The target is a bacterial HNH endonuclease, or possibly one domain of it, and the binder is a 119-residue nanobody.

Target sequence: MPKIKAVEKRIWDVEGFDVQFHQNGKDVRGDKQGVPQYGYERAAKNDMTVSEWRDTRFHNSYPGYQVEVLDGDGAFVHGGTKLGTVRDTYEE

Starting nanobody: QVKLQESGGGLVQPGESLTLSCAVSVRVSHLREIGWYRQAPGKQREMVASIDWLGDTKYLDSVKGRFTVSRDNTKNTVKLQMNSLKPEDTAIYYCNAERIHRGAEDSYWGQGTQVTVSS

Structure prediction before any mutation:
Amino acid sequence: MPKIKAVEKRIWDVEGFDVQFHQNGKDVRGDKQGVPQYGYERAAKNDMTVSEWRDTRFHNSYPGYQVEVLDGDGAFVHGGTKLGTVRDTYEE
Amino acid sequence: QVKLQESGGGLVQPGESLTLSCAVSVRVSHLREIGWYRQAPGKQREMVASIDWLGDTKYLDSVKGRFTVSRDNTKNTVKLQMNSLKPEDTAIYYCNAERIHRGAEDSYWGQGTQVTVSS
């Protein structure tokens, strides 16, 4: 099973935004734990919200974990924000 | 990238206090972790104190009760209050920040500030 940091990289590659895995309210150091690979190959639609992405793609893949979606400045993104809006913040 | 600038180092006598400050170019509250490392000549760099995104702190055992790490989210700074300084605290102190950036775990370092406690 890949390490969490490899899955965080995979999610960036597929979805175009950064994520931070949490477990039990704590940041999970990504080089220590193995999880299933992120199985999606195409980005979720821009009109999906962060909460919808979290409750579907993420939860289905990683039901024992929580996640924060990051914007291009490293801030945690509110669940009502559309994925397209999040992706637009990575302009550099 | 994240830029870090340390200040506040100097020469002090045993038992005195210093406050180190680290100015950060991004919001400190959204970094995965930020804090202070130190390195004395001939020794490995060691973590002294850190604060994570939840505000939880960690300390090197030998500095617990003497050092306090804090952050100011409004000023984008992290401080290390160093009380009851001892000669063994003499080192270069480095600010360090960690974040996830474009799918990678990135670590950023300042240039360091010298703290010397005379024996």

The site spans helical residues K5 to W12, strand residues V19 to H22 and E68, and loops around D18, K26 and G74 to F76. Numbering is sequential along each chain and follows no antibody scheme. The binding changes below reflect a model's assessment of each mutant's interface, so structures and outcomes alike are computed, not measured.

Initially, the binder's CDR1 pairs R32 with target D27, CDR2 rests W53 on target H22 and F76, and CDR3 makes backbone hydrogen bonds to target D18. Each mutant is built on the running best, which is replaced only by an improvement.

When L54M is applied, contact with the target should persist about unchanged. This CDR2 leucine only grazes target G25 and K26, and methionine grazes G25, so little is at stake. The starting design remains the running best.

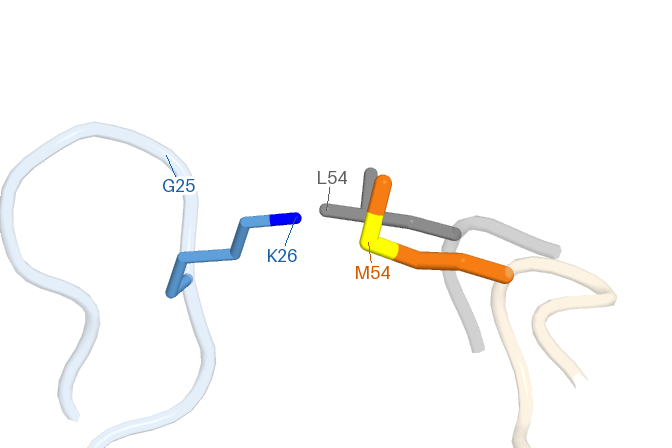
L54M beside target G25 and K26, with the old side chain gray, the new one orange and target residues blue. In every panel, a dashed line is a polar contact in that particular model; some don't hold up in repeat predictions, and the text doesn't count them.

With E98I in place, predicted binding rises sharply. Neither side chain at this CDR3 position holds a steady contact, but binder R32 now packs against target Q20, and binder W53 against target E68. Replacing a charge with a hydrophobic group may help indirectly by settling the loops. This mutant becomes the running best.

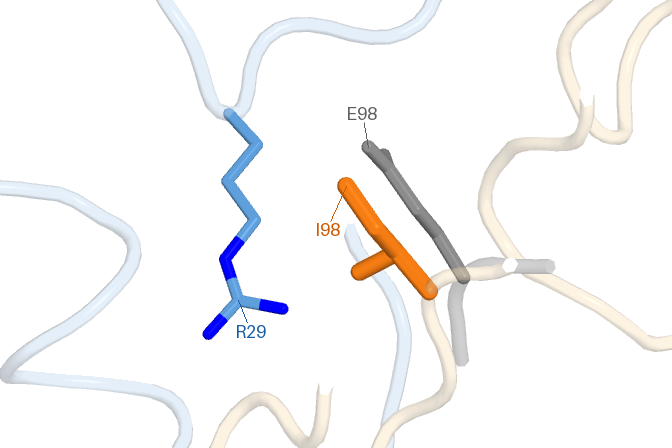
E98I, shown with target R29.

With D56T/R99T/E105S introduced, computed affinity falls steeply. Binder D56 loses its salt bridge to target K26, R99 its light touch on target G72 and D73, and E105 its bridges to target K5 and R29. The short, neutral replacements make no steady contacts, though their separate costs are unknown.

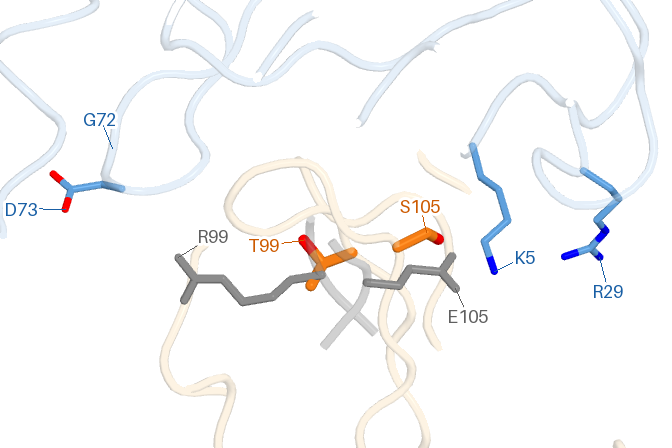
E105S and R99T with target K5, R29, G72 and D73.

When W53F is applied, the interface should weaken. In CDR2, tryptophan covers target Q20, H22, D27, E68 and F76 and hydrogen bonds to D27. Phenylalanine, smaller and without a ring NH, loses Q20, E68 and the hydrogen bond, which plausibly explains the decline.

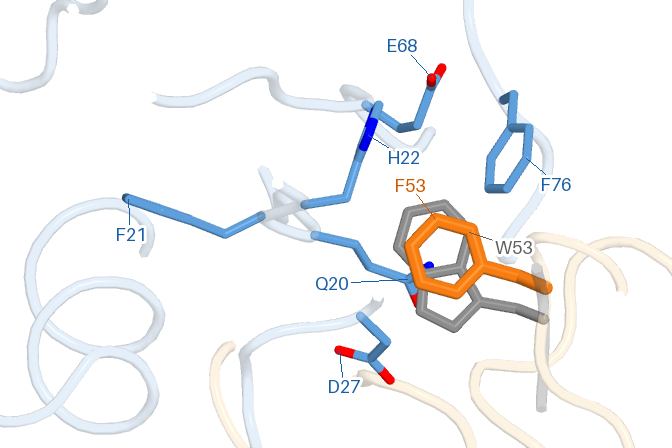
W53F with target Q20, H22, D27, E68 and F76.

With H30L/W53V/R102W in place, predicted binding drops far below the running best. In CDR1, leucine trades target G74 and F76 for D73, while valine at 53 reaches only F76. In CDR3, tryptophan packs on target W12 and Y90 but lacks arginine's bonds to target E91 and E92. Any of these changes could contribute.

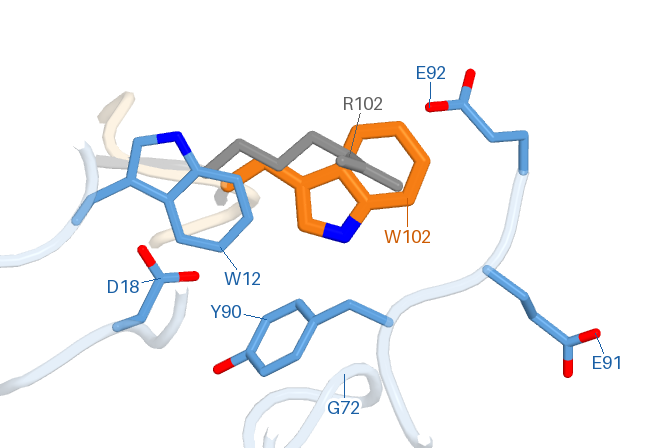
R102W with target W12, D18, Y90, E91 and E92.

With D52I/H101Y/E105V introduced, modelled affinity falls. Isoleucine removes a like-charge pairing between binder D52 and target D27, and tyrosine merely brushes more of the target than histidine did. Valine gives up the salt bridges to target K5 and R29, a loss that may outweigh any relief.

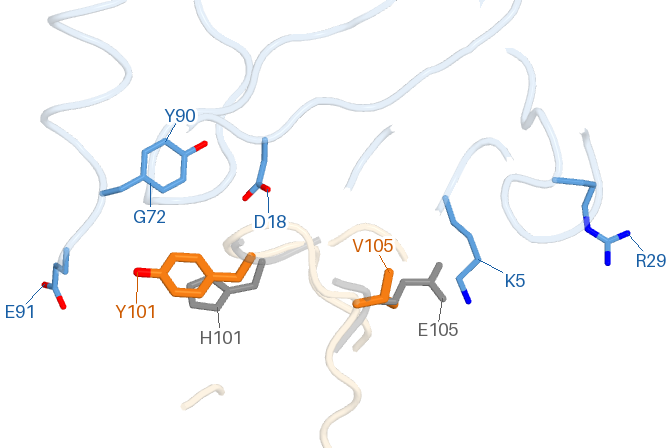
H101Y and E105V with target K5, D18, R29, G72, Y90 and E91.

When R102G is applied, binding should weaken greatly. Arginine packs on target W12, hydrogen bonds to the target's E91 backbone and forms a salt bridge with its E92, while its own backbone bonds to target W12 and D18. Glycine retains only the D18 bond, apparently too little in this setting.

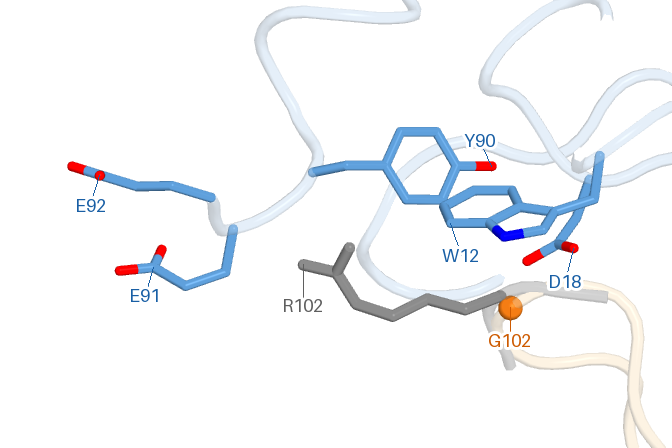
R102G with target W12, D18, E91 and E92.

With D52N/I100V/G103N in place, predicted binding falls markedly. Asparagine 52 removes the charge near target D27. In CDR3, valine keeps target D18 but loses isoleucine's reach to Q20 and R29. Asparagine 103 adds packing on target K9 and W12, yet binder R102 loses its backbone bond to W12, suggesting a displaced loop.

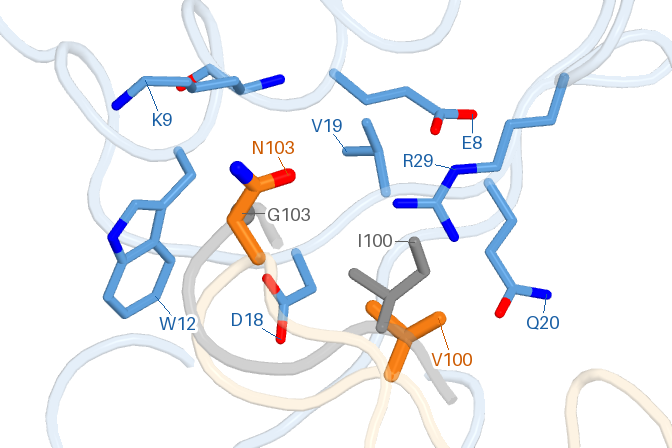
I100V and G103N with target K9, W12, D18, Q20 and R29.

With R32W/L54F/G103V introduced, computed affinity plunges, and the model cannot place the binder reliably. Binder R32 had been pairing with target E8, L54 packing on target K26 and D27, and G103 bonding to target D18. Added bulk may obstruct docking, but no single change can be blamed.

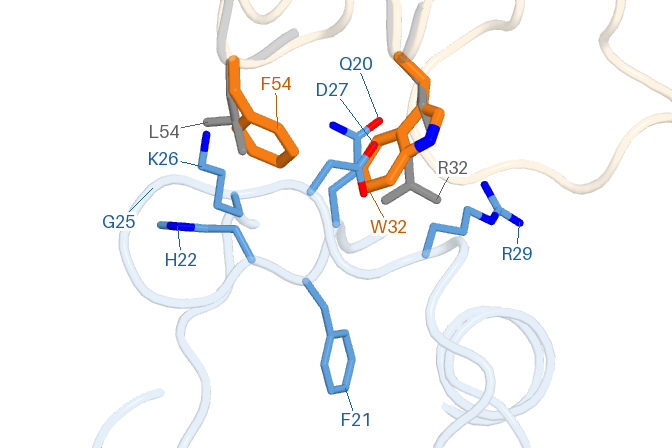
R32W and L54F laid onto the earlier pose, near target Q20, K26, D27 and R29.

When L54I is applied, the interface should weaken. Isoleucine keeps target K26 and D27 and adds G25, but neighboring binder W53 loses target Q20. Branching closer to the backbone may disturb how CDR2 sits.

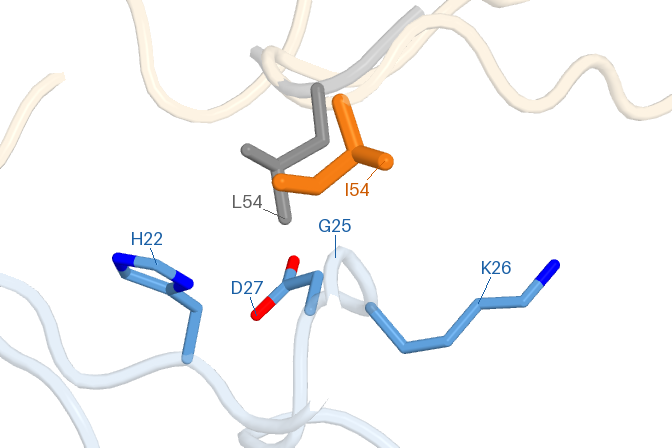
L54I with target G25, K26 and D27.

With L54R/D56V/R102K in place, predicted binding falls a long way. Arginine 54 brings positive charge against target K26 just as valine 56 removes the salt bridge to it. Lysine 102 misses target E92, and binder W53 slips off target Q20, E68 and F76.

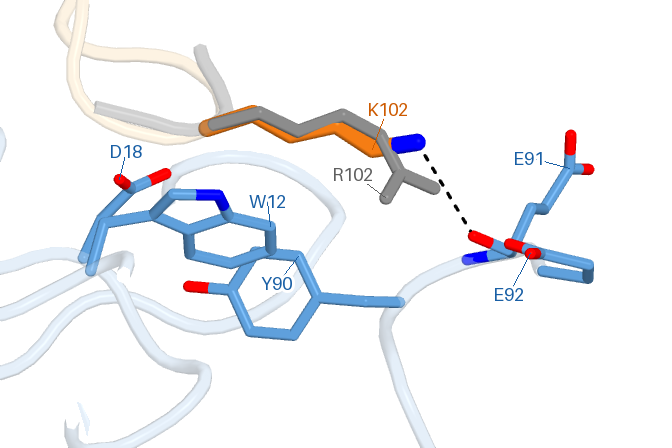
R102K with target W12, D18, E91 and E92.

With R102K introduced alone, modelled affinity again falls steeply. Lysine preserves the contacts with target W12, D18 and E91 but not the E92 salt bridge, and binder R32 loses its packing on target Q20 and R29. Positive charge alone seems a poor substitute here for arginine's longer, forked side chain.

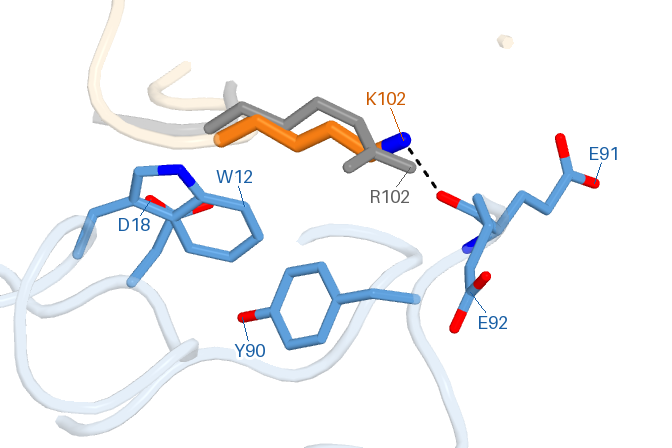
The single change R102K with target W12, D18, E91 and E92.

When D56E is applied, binding should stay about level. The longer glutamate holds no steady contact, so the salt bridge to target K26 disappears at little apparent cost. The running best keeps aspartate.

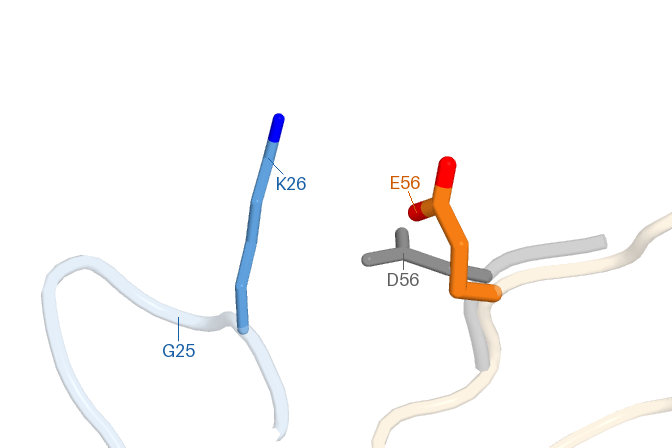
D56E with target G25 and K26.

With H30P/R99E/G103H in place, predicted binding falls drastically, and no dependable docking emerges. Proline constrains CDR1 where histidine lay on target G74 to F76, glutamate reverses a charge near target D73, and histidine adds bulk beside target D18. Their effects cannot be separated.

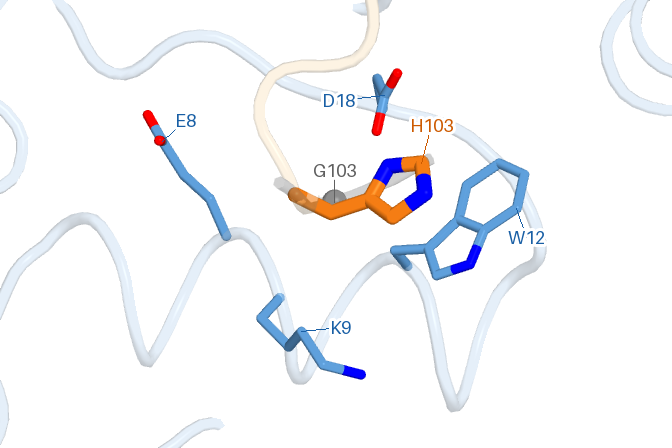
G103H with target E8, K9, W12 and D18.

With W53H introduced, computed affinity drops sharply. Histidine hydrogen bonds to target Q20 and packs on H22 and D27, but abandons E68 and F76. It fares worse than phenylalanine did, suggesting that this patch prefers a broad, hydrophobic ring.

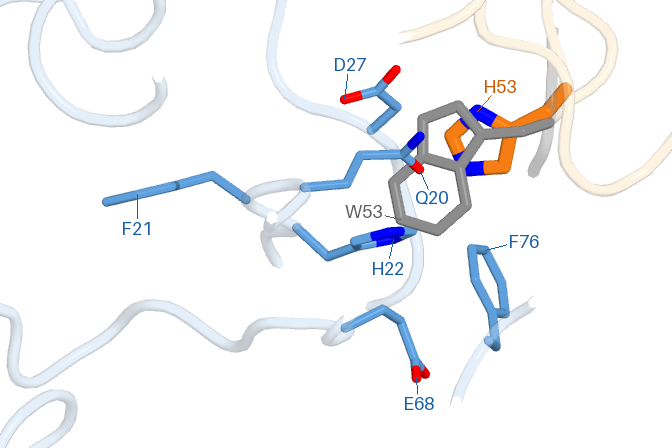
W53H with target Q20, H22, D27, E68 and F76.

When R32H/W53F/D106Y is applied, binding should weaken severely, and the binder's placement becomes uncertain. Histidine is unlikely to replace arginine's salt bridge to target E8, and phenylalanine shrinks the ring at 53. Binder D106 had no steady contact, leaving tyrosine's role unclear.

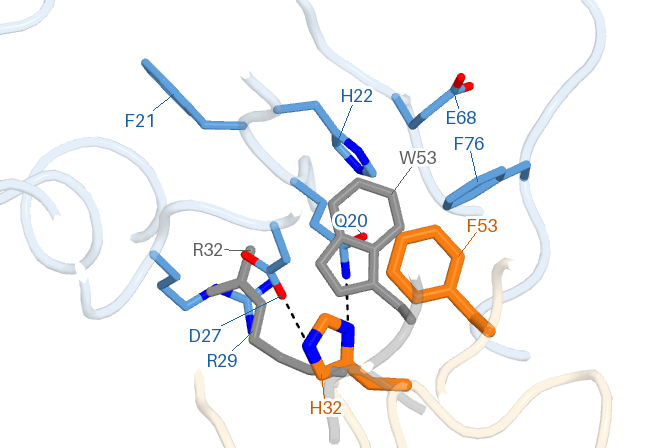
W53F and R32H with target Q20, H22, D27, R29 and F76.

With R32W/R99T/I100R in place, predicted binding collapses, again without a reliable arrangement. The changes remove the arginine paired with target E8, shorten a lightly engaged side chain, and put positive charge where isoleucine packed on target D18, Q20 and R29. Binder R32 may be important, though it is never changed alone.

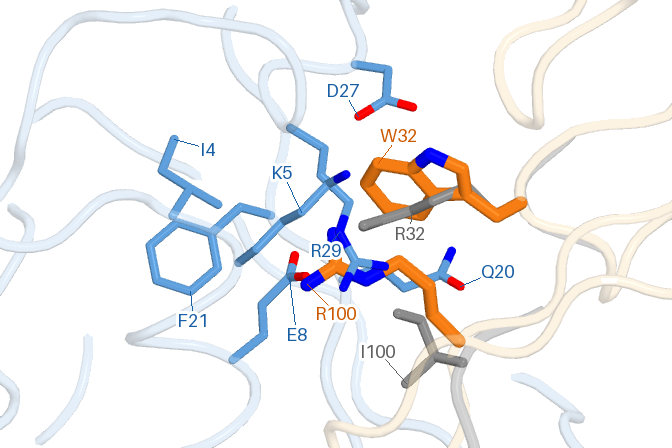
R32W and I100R laid onto the earlier pose, near target E8, Q20, D27 and R29.

With L54Q introduced, modelled affinity falls heavily. Glutamine swaps leucine's packing on target K26 and D27 for a hydrogen bond to the target's G25 backbone, and binder R32 and W53 both lose target Q20. As with isoleucine, the cost seems to spread to neighboring contacts.

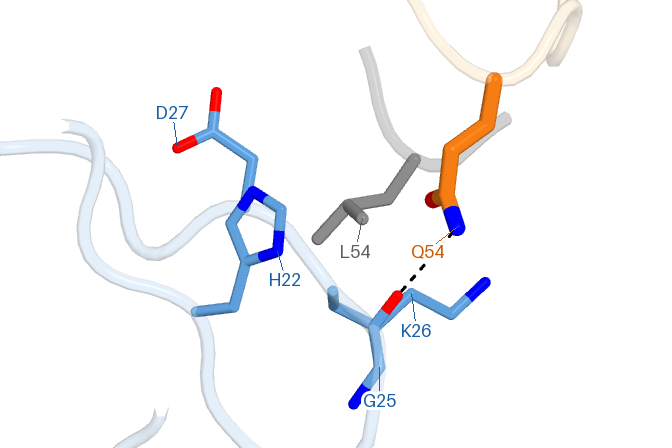
L54Q with target G25, K26 and D27.

When W53F/I100K/R102G is applied, contact with the target should strengthen. Lysine 100 packs on target E8, D18 and L70 and takes over the E8 salt bridge from binder R32. Phenylalanine now retains target Q20, and glycine keeps backbone bonds to both target W12 and D18. Binder H30 also gains a bond to the target's D73 backbone.

W53F and R102G each lowered predicted binding alone, so their effects depend on context. Lysine may anchor CDR3 in a way that makes arginine 102 unnecessary, but I100K is never tested alone. This mutant becomes the running best.

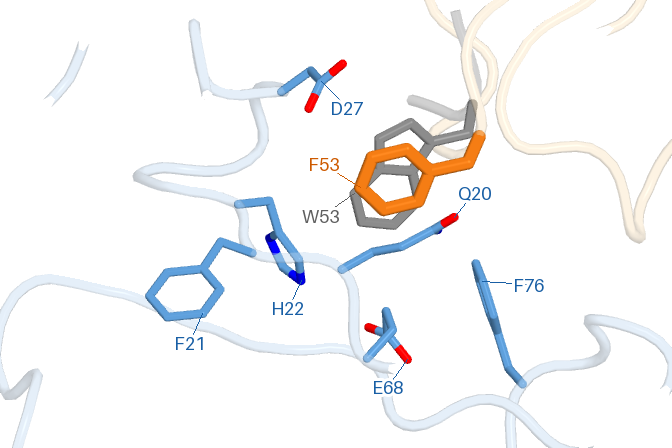
W53F with target Q20, H22, D27, E68 and F76.

The best design overall carries W53F/E98I/I100K/R102G. It is predicted to bind far better than the starting nanobody, through a confidently modelled interface.

Final nanobody: QVKLQESGGGLVQPGESLTLSCAVSVRVSHLREIGWYRQAPGKQREMVASIDFLGDTKYLDSVKGRFTVSRDNTKNTVKLQMNSLKPEDTAIYYCNAIRKHGGAEDSYWGQGTQVTVSS

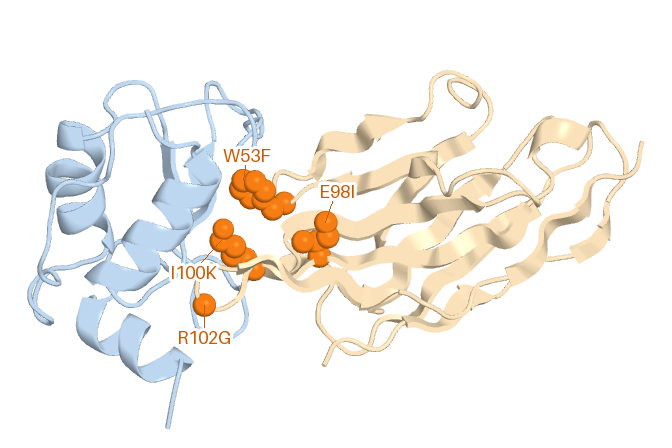
The final complex, with the target pale blue, the binder pale orange and side chains that differ from the start as orange spheres.

Against this target, the predictions favor a large aromatic ring at binder position 53, over target Q20, H22 and F76, with leucine 54 beside target K26 and D27. They favor isoleucine over glutamate at 98, despite its lack of direct contact. CDR3 does best with backbone bonds from 102 and 103 to target W12 and D18, using glycine at both when lysine 100 and phenylalanine 53 are present. With isoleucine 100 and tryptophan 53, position 102 prefers arginine.

The best design also pairs binder R32 with target D27, K100 with target E8 and E105 with target K5, while binder H30 lies along target D73 to A75. The predictions discourage small or polar residues at 53, and isoleucine or glutamine at 54. On the weaker evidence of combined changes, they also discourage replacing R32, neutralizing E105 or enlarging G103.